# Designing a nanobody against histidine kinase B

The target is the response regulatory domain of hybrid signal transduction histidine kinase B from *Dictyostelium discoideum*.

Target sequence: KILLVEDNFVNVKIFSKLLKDSGYIFDVAHNGVEAVECVKKGAYDLILMDCQMPEMDGFEATTAIRELEKSNLIESPPSKKHSHVVIVALTANSGYKDKQKCLSVGMNDFLQKPIKTSDILIQMIKKH

Starting nanobody (both chains numbered sequentially): QVQLVEYGGGSVQAGGYLRLSCVASGSISRALFSGWYRQAPGKERELVASINIYGLLDYADSVKGRFTISRDNAKNTVYLQMNSLKPEDTAVYYCAALVYNERFKAYWGQGTQVTVSS

A model of the two together, with the target as the first chain:
């Protein structure tokens, strides 16, 4: 199950269509606060996390999610434990410093926006 | 740093009520969320109720309609009103919050015992 975190409604529609057409089950969160609420209540195999969002950005949301995991504040399932959920950054920037920031806050991988083909997204999902 | 202290636990007969308070030493109005967890003997800790920074409430199915969470930001206090208590509500109740202090950190209270006898 995938959590798509994206504040731009056009991007939500594009990513949702790609995920749905490929047969993936997913939820949508529109900002970092909603993303944390989703993770608190449910288990996800992968999070596609937009880095730049208003209110709570993807980096802040990632640090909150990692703290949730460390502190056992996640509701369910309690019998599944302590794997770090895979978080793939969706970023407009691909410089070395931008990639280092993603890793330092606990993200596992990154994709540069715009996503030019559906194959790039699908290959990233399969890799994880 | 934030300290959380629970008050209001105790023993009550089935059908009774209790109100728990969680008093924070720092502001919890900016906590990403705060709430109540409980742990019964031999069971894993479970979320009972939470309130997030925007005021969104969430409840475990087993307590919906009986428990109410609220927050008083002026008093840095989160409340859990527990009505129509059942023996299966017996547990240690913990206050928890996820708060930003240079980074997000989770804080837990020491817990307060709630015992519901038939």
């Amino acid at each position: 199950k995938i959590l798509l975190v994206e504040d731009n409604f056009v991007n939500v529609k594009i990513f949702s269509k790609l995920l749905k057409d490929s047969g993936y089950i997913f939820d949508v969160a529109h900002n970092g606060v909603e993303a944390v609420e989703c993770v608190k209540k449910g288990a996800y195999d992968l999070i596609l996390m937009d880095c730049q969002m208003p209110e709570m950005d993807g980096f802040e949301a990632t640090t909150a999610i990692r703290e949730l995991e460390k502190s056992n504040l996640i509701e369910s399932p309690p019998s599944k434990k302590h794997s770090h959920v895979v978080i793939v950054a969706l970023t407009a920037n691909s410089g070395y410093k931008d990639k280092q920031k993603c890793l330092s806050v606990g993200m596992n991988d990154f994709l540069q926006k715009p996503i030019k083909t559906s194959d790039i997204l699908i290959q990233m999902i399969k890799k994880h | 740093q934030v300290q959380l202290v629970e008050y209001g636990g105790g023993s009550v007969q089935a059908g009774g009520y209790l109100r728990l308070s969680c008093v924070a030493s720092g502001s919890i109005s900016r906590a990403l969320f705060s709430g109540w967890y409980r742990q019964a003997p031999g069971k894993e800790r479970e979320l009972v109720a939470s309130i997030n920074i925007y005021g969104l409430l969430d409840y475990a199915d087993s307590v919906k309609g009986r428990f109410t969470i609220s927050r008083d930001n002026a008093k840095n206090t989160v409340y859990l009103q527990m009505n129509s208590l059942k023996p299966e509500d017996t547990a240690v109740y913990y206050c928890a919050a996820l708060v930003y202090n240079e980074r997000f950190k989770a804080y837990w209270g020491q817990g307060t015992q709630v015992t519901v006898s038939s």

All structures and binding effects described here are computed rather than measured.

## Design 1

Problem: Binder Leu32 touches target Val33, Val36 and Met56; Phe33 touches Lys40, Leu68 and Leu73; Asp58 touches Lys41; and Leu98 touches Glu67 and Leu68. What does Leu32Gln/Phe33Leu/Asp58Arg/Leu98Gln do?

Solution: It is predicted to be severely damaging, leaving no reliable pose. Two polar replacements and a lost ring probably erode hydrophobic contact.

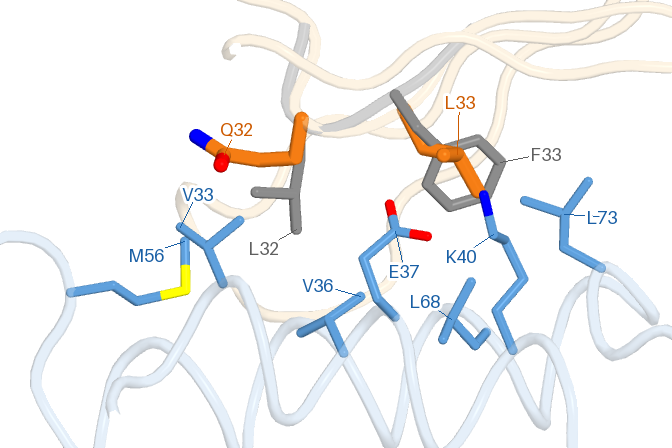
Leu32Gln/Phe33Leu overlaid on the parent's pose near Val36 and Leu68, with old side chains gray, new ones orange and target residues blue. Throughout, dashed lines are the polar contacts of just the one model drawn; some don't hold up in repeat predictions, and the text doesn't count them.

## Design 2

Problem: Neither Tyr100 nor Glu102 in the binder's CDR3 loop touches the target consistently. Does Tyr100Lys/Glu102Gly matter?

Solution: The pair is predicted to be tolerated, and the parent sequence stays. Lys100 forms a salt bridge with target Glu60, while Gly102 remains unengaged. Exposed charge pairs often gain little because they compete with water.

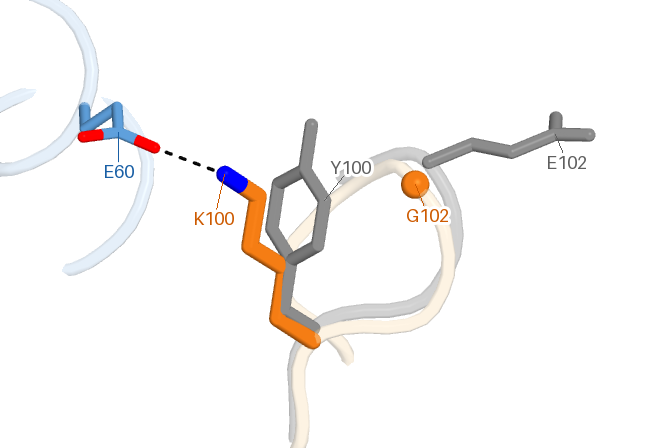
Tyr100Lys/Glu102Gly with target Glu60.

## Design 3

Problem: Binder Leu32 meets target Val33, Val36 and Met56. Ser50 hydrogen-bonds to Lys40, Tyr54 contacts Val33 and Glu55, and Lys105 grazes Glu67. How does Leu32Arg/Ser50Pro/Tyr54Leu/Lys105Asn fare?

Solution: The modelled interface deteriorates sharply, and its geometry becomes uncertain. Arginine brings charge to a greasy patch and proline lacks serine's hydroxyl, so either could contribute.

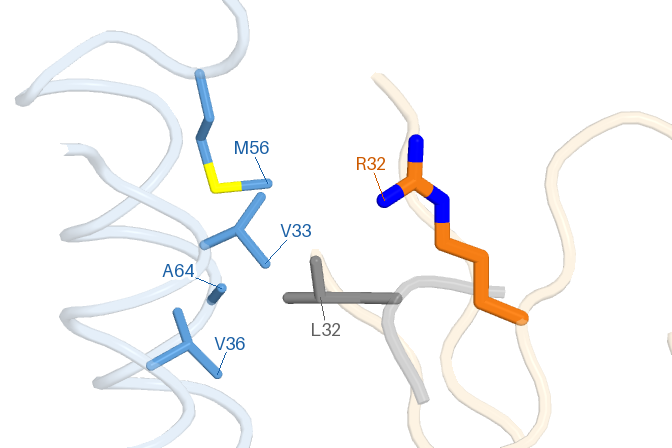
Leu32Arg overlaid on the parent's pose near target Val33, Val36 and Met56.

## Design 4

Problem: Binder Ala106 lies against target Glu67 and Leu73, with a backbone hydrogen bond to Glu67. Leu32 covers the patch around Val36. What follows from Leu32Phe/Ala106Val?

Solution: These mutations are predicted to weaken binding, and no dependable pose emerges. Both add hydrophobic bulk, suggesting that at least one site has little spare room.

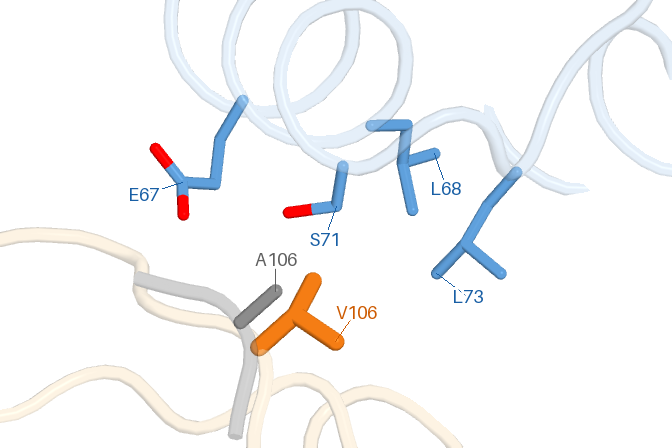
Ala106Val with target Glu67, Leu68, Ser71 and Leu73.

## Design 5

Problem: Binder Phe104 rests on target Met56 and Ala64, Tyr54 on Val33 and Glu55, and Asp58 on Lys41, while Lys105 brushes Glu67. What about Tyr54Arg/Asp58Glu/Phe104Val/Lys105Thr?

Solution: The combination is predicted to destabilize the complex greatly, with no trustworthy placement of the nanobody. Valine may be too short to cover Met56 and Ala64, though four simultaneous mutations obscure the cause.

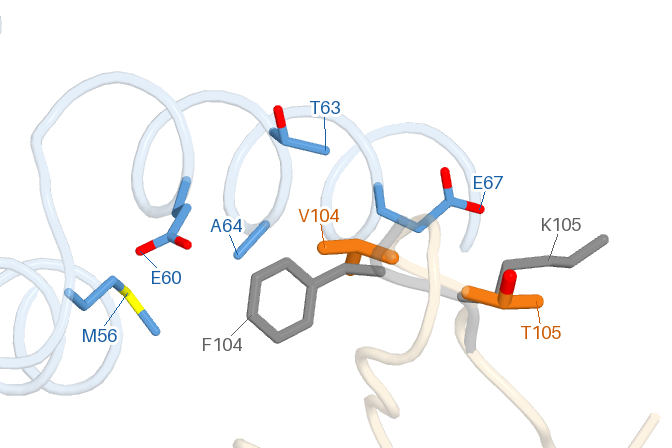
Phe104Val/Lys105Thr near target Met56, Ala64 and Glu67.

## Design 6

Problem: Binder Tyr54 hydrogen-bonds to target Glu55, Phe104 covers Met56 and Ala64, Lys105 skims Glu67, and Leu56 has no steady partner. How does Tyr54Glu/Leu56Ser/Phe104Trp/Lys105Arg compare?

Solution: Predicted binding weakens markedly, without a credible pose. Repulsion between the new Glu54 and target Glu55 is plausible, but no mutation can be judged individually.

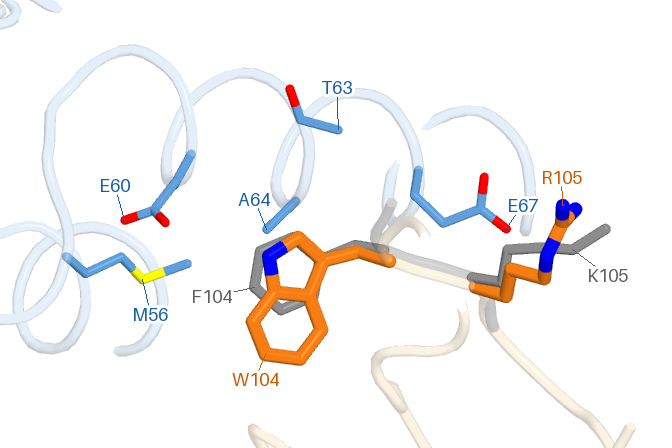
Phe104Trp/Lys105Arg near target Met56, Ala64 and Glu67.

## Design 7

Problem: Binder Ser50 hydrogen-bonds to target Lys40, and Phe104 sits on Met56 and Ala64. What is the effect of Ser50Thr/Phe104Trp?

Solution: The modelled interface improves, and this becomes the parent sequence. Thr50 keeps the hydrogen bond and also presses against Lys40, as does binder Leu47. Trp104 retains both partners. Each mutation adds surface while preserving the original chemistry, which may explain their joint benefit. Tryptophan alone is therefore unlikely to explain Design 6.

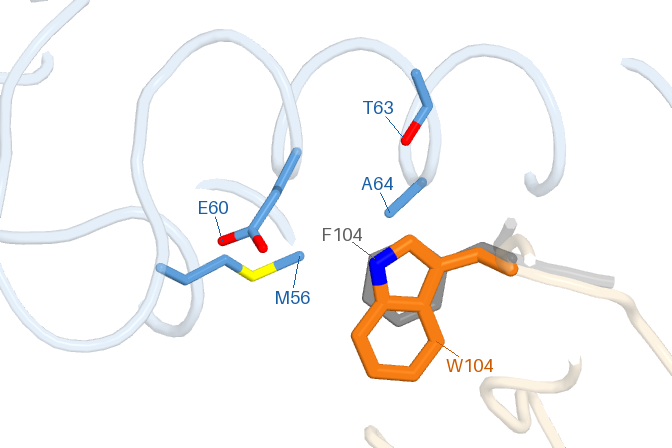
Phe104Trp with target Met56, Glu60, Thr63 and Ala64.

## Design 8

Problem: Binder Asp58 touches target Lys41 near the like-charged Glu37 and Glu75, while Trp104 covers Met56 and Ala64. What happens with Asp58Glu/Trp104Glu?

Solution: The pair is predicted to be highly damaging, and the binding mode is unresolved. Glu104 probably suits this site poorly, replacing a large ring with negative charge near target Glu60 and Glu67.

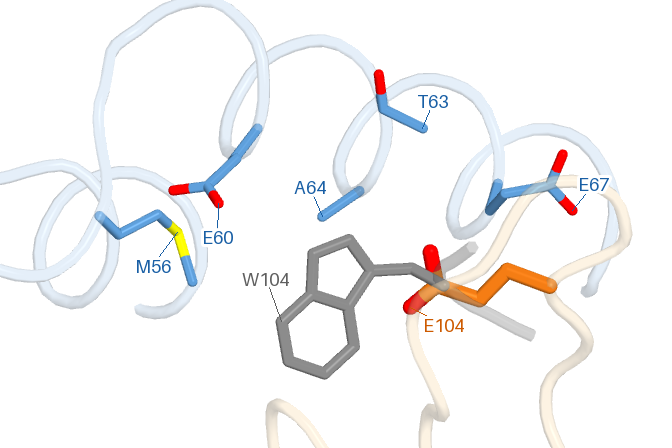
Trp104Glu near target Met56, Glu60, Ala64 and Glu67.

## Design 9

Problem: Binder Tyr54 leans on target Val33 and hydrogen-bonds to Glu55, while Asn101 makes no lasting contact. Does Tyr54Asn/Asn101Arg change anything?

Solution: Predicted binding is essentially unchanged, so the parent sequence is kept. Asn54 preserves the hydrogen bond but gives up the packing on Val33, and Arg101 finds no partner. The ring at 54 appears dispensable.

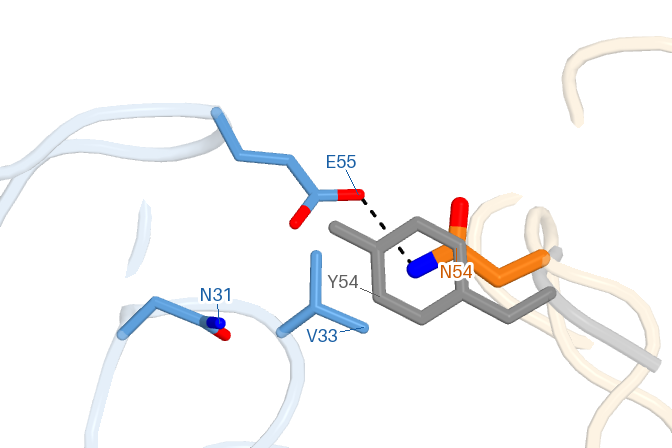
Tyr54Asn with target Asn31, Val33 and Glu55.

## Design 10

Problem: Binder Leu98 and Ala106 both contact target Glu67 and Leu73, with Leu98 also reaching Leu68. Trp104 covers Met56 and Ala64, and Tyr54 meets Val33 and Glu55. Where does Tyr54Met/Leu98Phe/Trp104Lys/Ala106Thr lead?

Solution: The modelled interface deteriorates badly, leaving the docking uncertain. Lysine gives up the aromatic surface at 104, and larger residues at 98 and 106 may crowd the target helix.

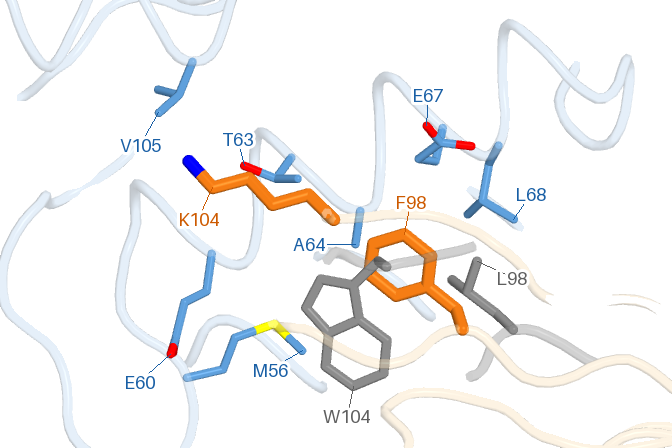
Leu98Phe/Trp104Lys near target Met56, Ala64, Glu67 and Leu68.

## Design 11

Problem: Binder Asp58 touches target Lys41 close to Glu37 and Glu75, Tyr100 lacks a partner, Lys105 grazes Glu67, and Ala106 contacts Glu67 and Leu73. What does Asp58Leu/Tyr100Lys/Lys105Gln/Ala106Gly do?

Solution: This set is predicted to strengthen binding and becomes the parent sequence. Leu58 lies against target Lys40 and Lys41, whose long stems offer nonpolar surface, and Lys100 pairs with Glu60. Gly106 keeps the backbone bond to Glu67, which Gln105 still grazes and Trp104 now reaches. Relieving repulsion at 58 plausibly helps, but no mutation is isolated.

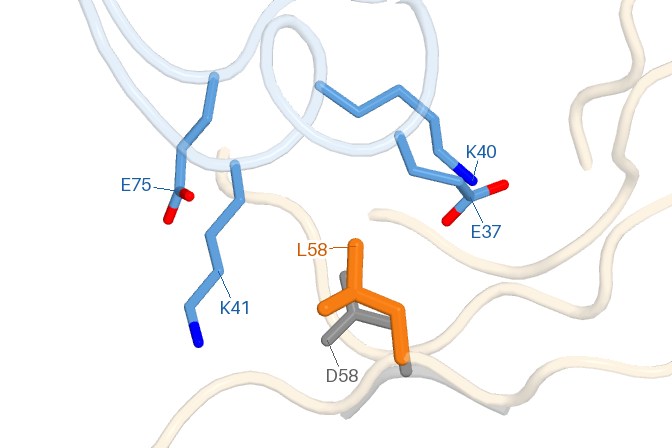
Asp58Leu with target Glu37, Lys40, Lys41 and Glu75.

## Design 12

Problem: Binder Leu32 covers target Val33, Val36 and Met56, and Tyr54 contacts Val33 and Glu55. Gln105 brushes Glu67, to which Gly106's backbone bonds. How does Leu32Val/Tyr54Gln/Gln105Thr/Gly106Lys fare?

Solution: It is predicted to destabilize the complex severely, with no convincing pose. Valine may fall short of the hydrophobic patch, and lysine may not fit where the backbone approaches Glu67.

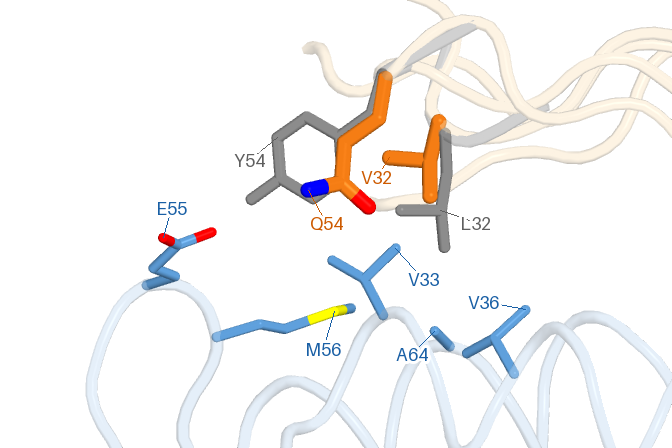
Leu32Val/Tyr54Gln overlaid on the parent's pose near target Val33, Val36, Glu55 and Met56.

## Design 13

Problem: Binder Leu32 and Phe33 span target Val33, Val36, Lys40, Met56, Leu68 and Leu73. Leu58 touches Lys40 and Lys41, and Arg103 pairs with Glu67 near Lys70. What comes of Leu32Asn/Phe33Thr/Leu58Tyr/Arg103Leu?

Solution: A steep weakening of binding is predicted, and the nanobody cannot be placed reliably. Small polar residues probably leave CDR1's hydrophobic contacts unfilled, and losing the salt bridge may add to the cost.

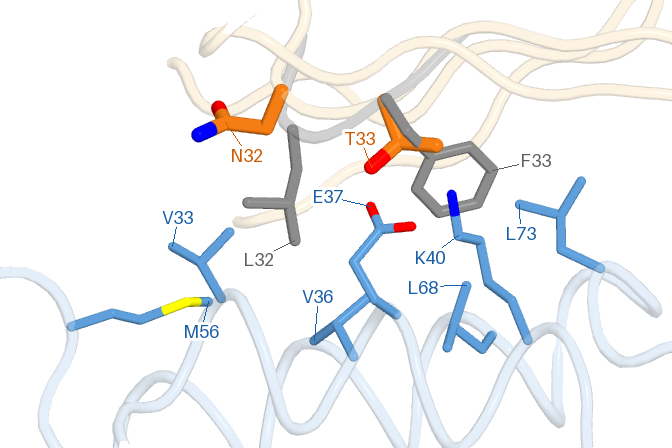
Leu32Asn/Phe33Thr overlaid on the parent's pose near target Val36, Met56 and Leu68.

## Design 14

Problem: Binder Ile53 only skims target Val33, while Leu58 rests on Lys40 and Lys41. What is the result of Ile53Gln/Leu58Glu?

Solution: The pair is predicted to be damaging. Gln53 still skims Val33. Glu58 gains a salt bridge with Lys41, but loses contact with Lys40 and approaches the like-charged Glu37. Binder Phe33 and Asn52 also lose some packing. Those costs probably outweigh the new charge pair.

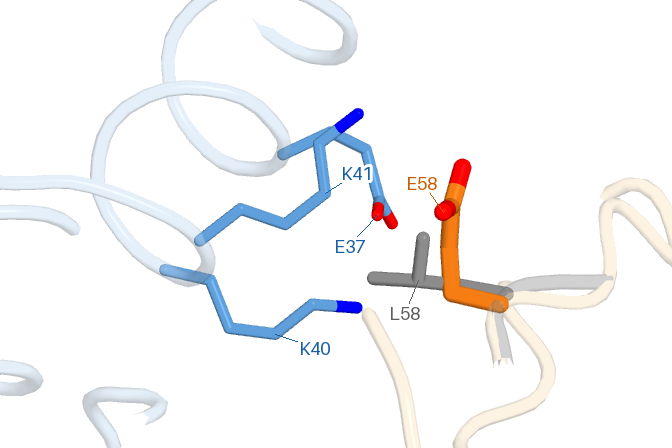
Leu58Glu with target Glu37, Lys40 and Lys41.

## Design 15

Problem: Binder Ser29 has no steady target contact, and Tyr54 touches Val33 and hydrogen-bonds to Glu55. How does Ser29Ala/Tyr54Asn compare?

Solution: The pair is predicted to be advantageous and is carried forward. Ala29 stays unengaged, Asn54 only grazes Val33 and Glu55, and some contacts with target Leu73 and Glu75 disappear. The contacts do not explain the gain.

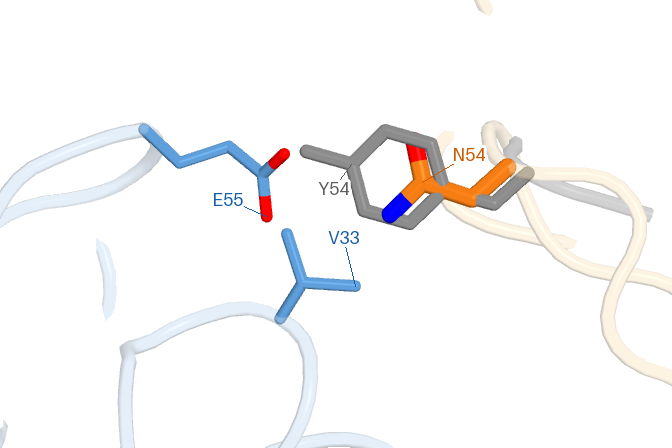
Tyr54Asn with target Val33 and Glu55.

## What the predictions favor

Design 15 is the best overall, carrying Ser29Ala/Ser50Thr/Tyr54Asn/Asp58Leu/Tyr100Lys/Phe104Trp/Lys105Gln/Ala106Gly. It is predicted to be far better than the start, with moderate confidence in its interface.

Final nanobody: QVQLVEYGGGSVQAGGYLRLSCVASGSIARALFSGWYRQAPGKERELVATININGLLLYADSVKGRFTISRDNAKNTVYLQMNSLKPEDTAVYYCAALVKNERWQGYWGQGTQVTVSS

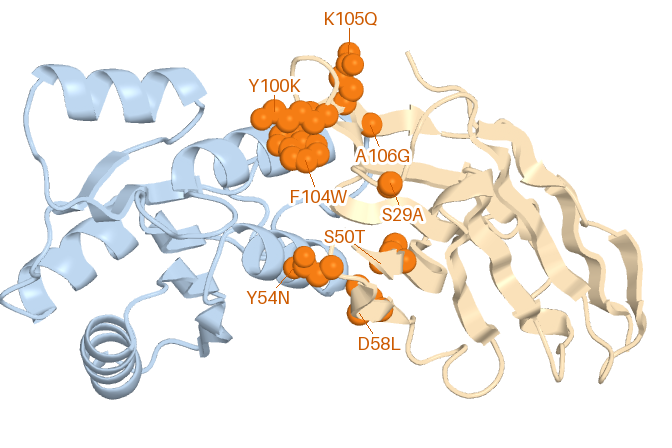
The final complex, with the target pale blue, the binder pale orange and mutated side chains as orange spheres.

The predictions favor a hydrophobic center: binder Leu32 on target Val36 and Met56, Phe33 on Val36, Lys40 and Leu68, and Leu98 on Glu67 and Leu68. Position 104 suits a large aromatic residue, with tryptophan spanning target Met56, Glu60, Thr63, Ala64 and Glu67.

Around that center, binder Thr50 hydrogen-bonds to target Lys40, Asn52 to Glu37, and the Gly106 backbone to Glu67. Framework Tyr37 and Trp108 hold target Leu73. Leucine at 58 suits the target's lysine stems, Lys100 supplies an apparently optional salt bridge to Glu60, and position 54 accepts tyrosine or asparagine.

The predictions argue against replacing binder Leu32, Phe33 or Leu98, putting small or charged residues at 104, enlarging 106 beyond alanine, or placing an acid at 58. Because every design combines mutations, these cautions are inferences from recurring patterns.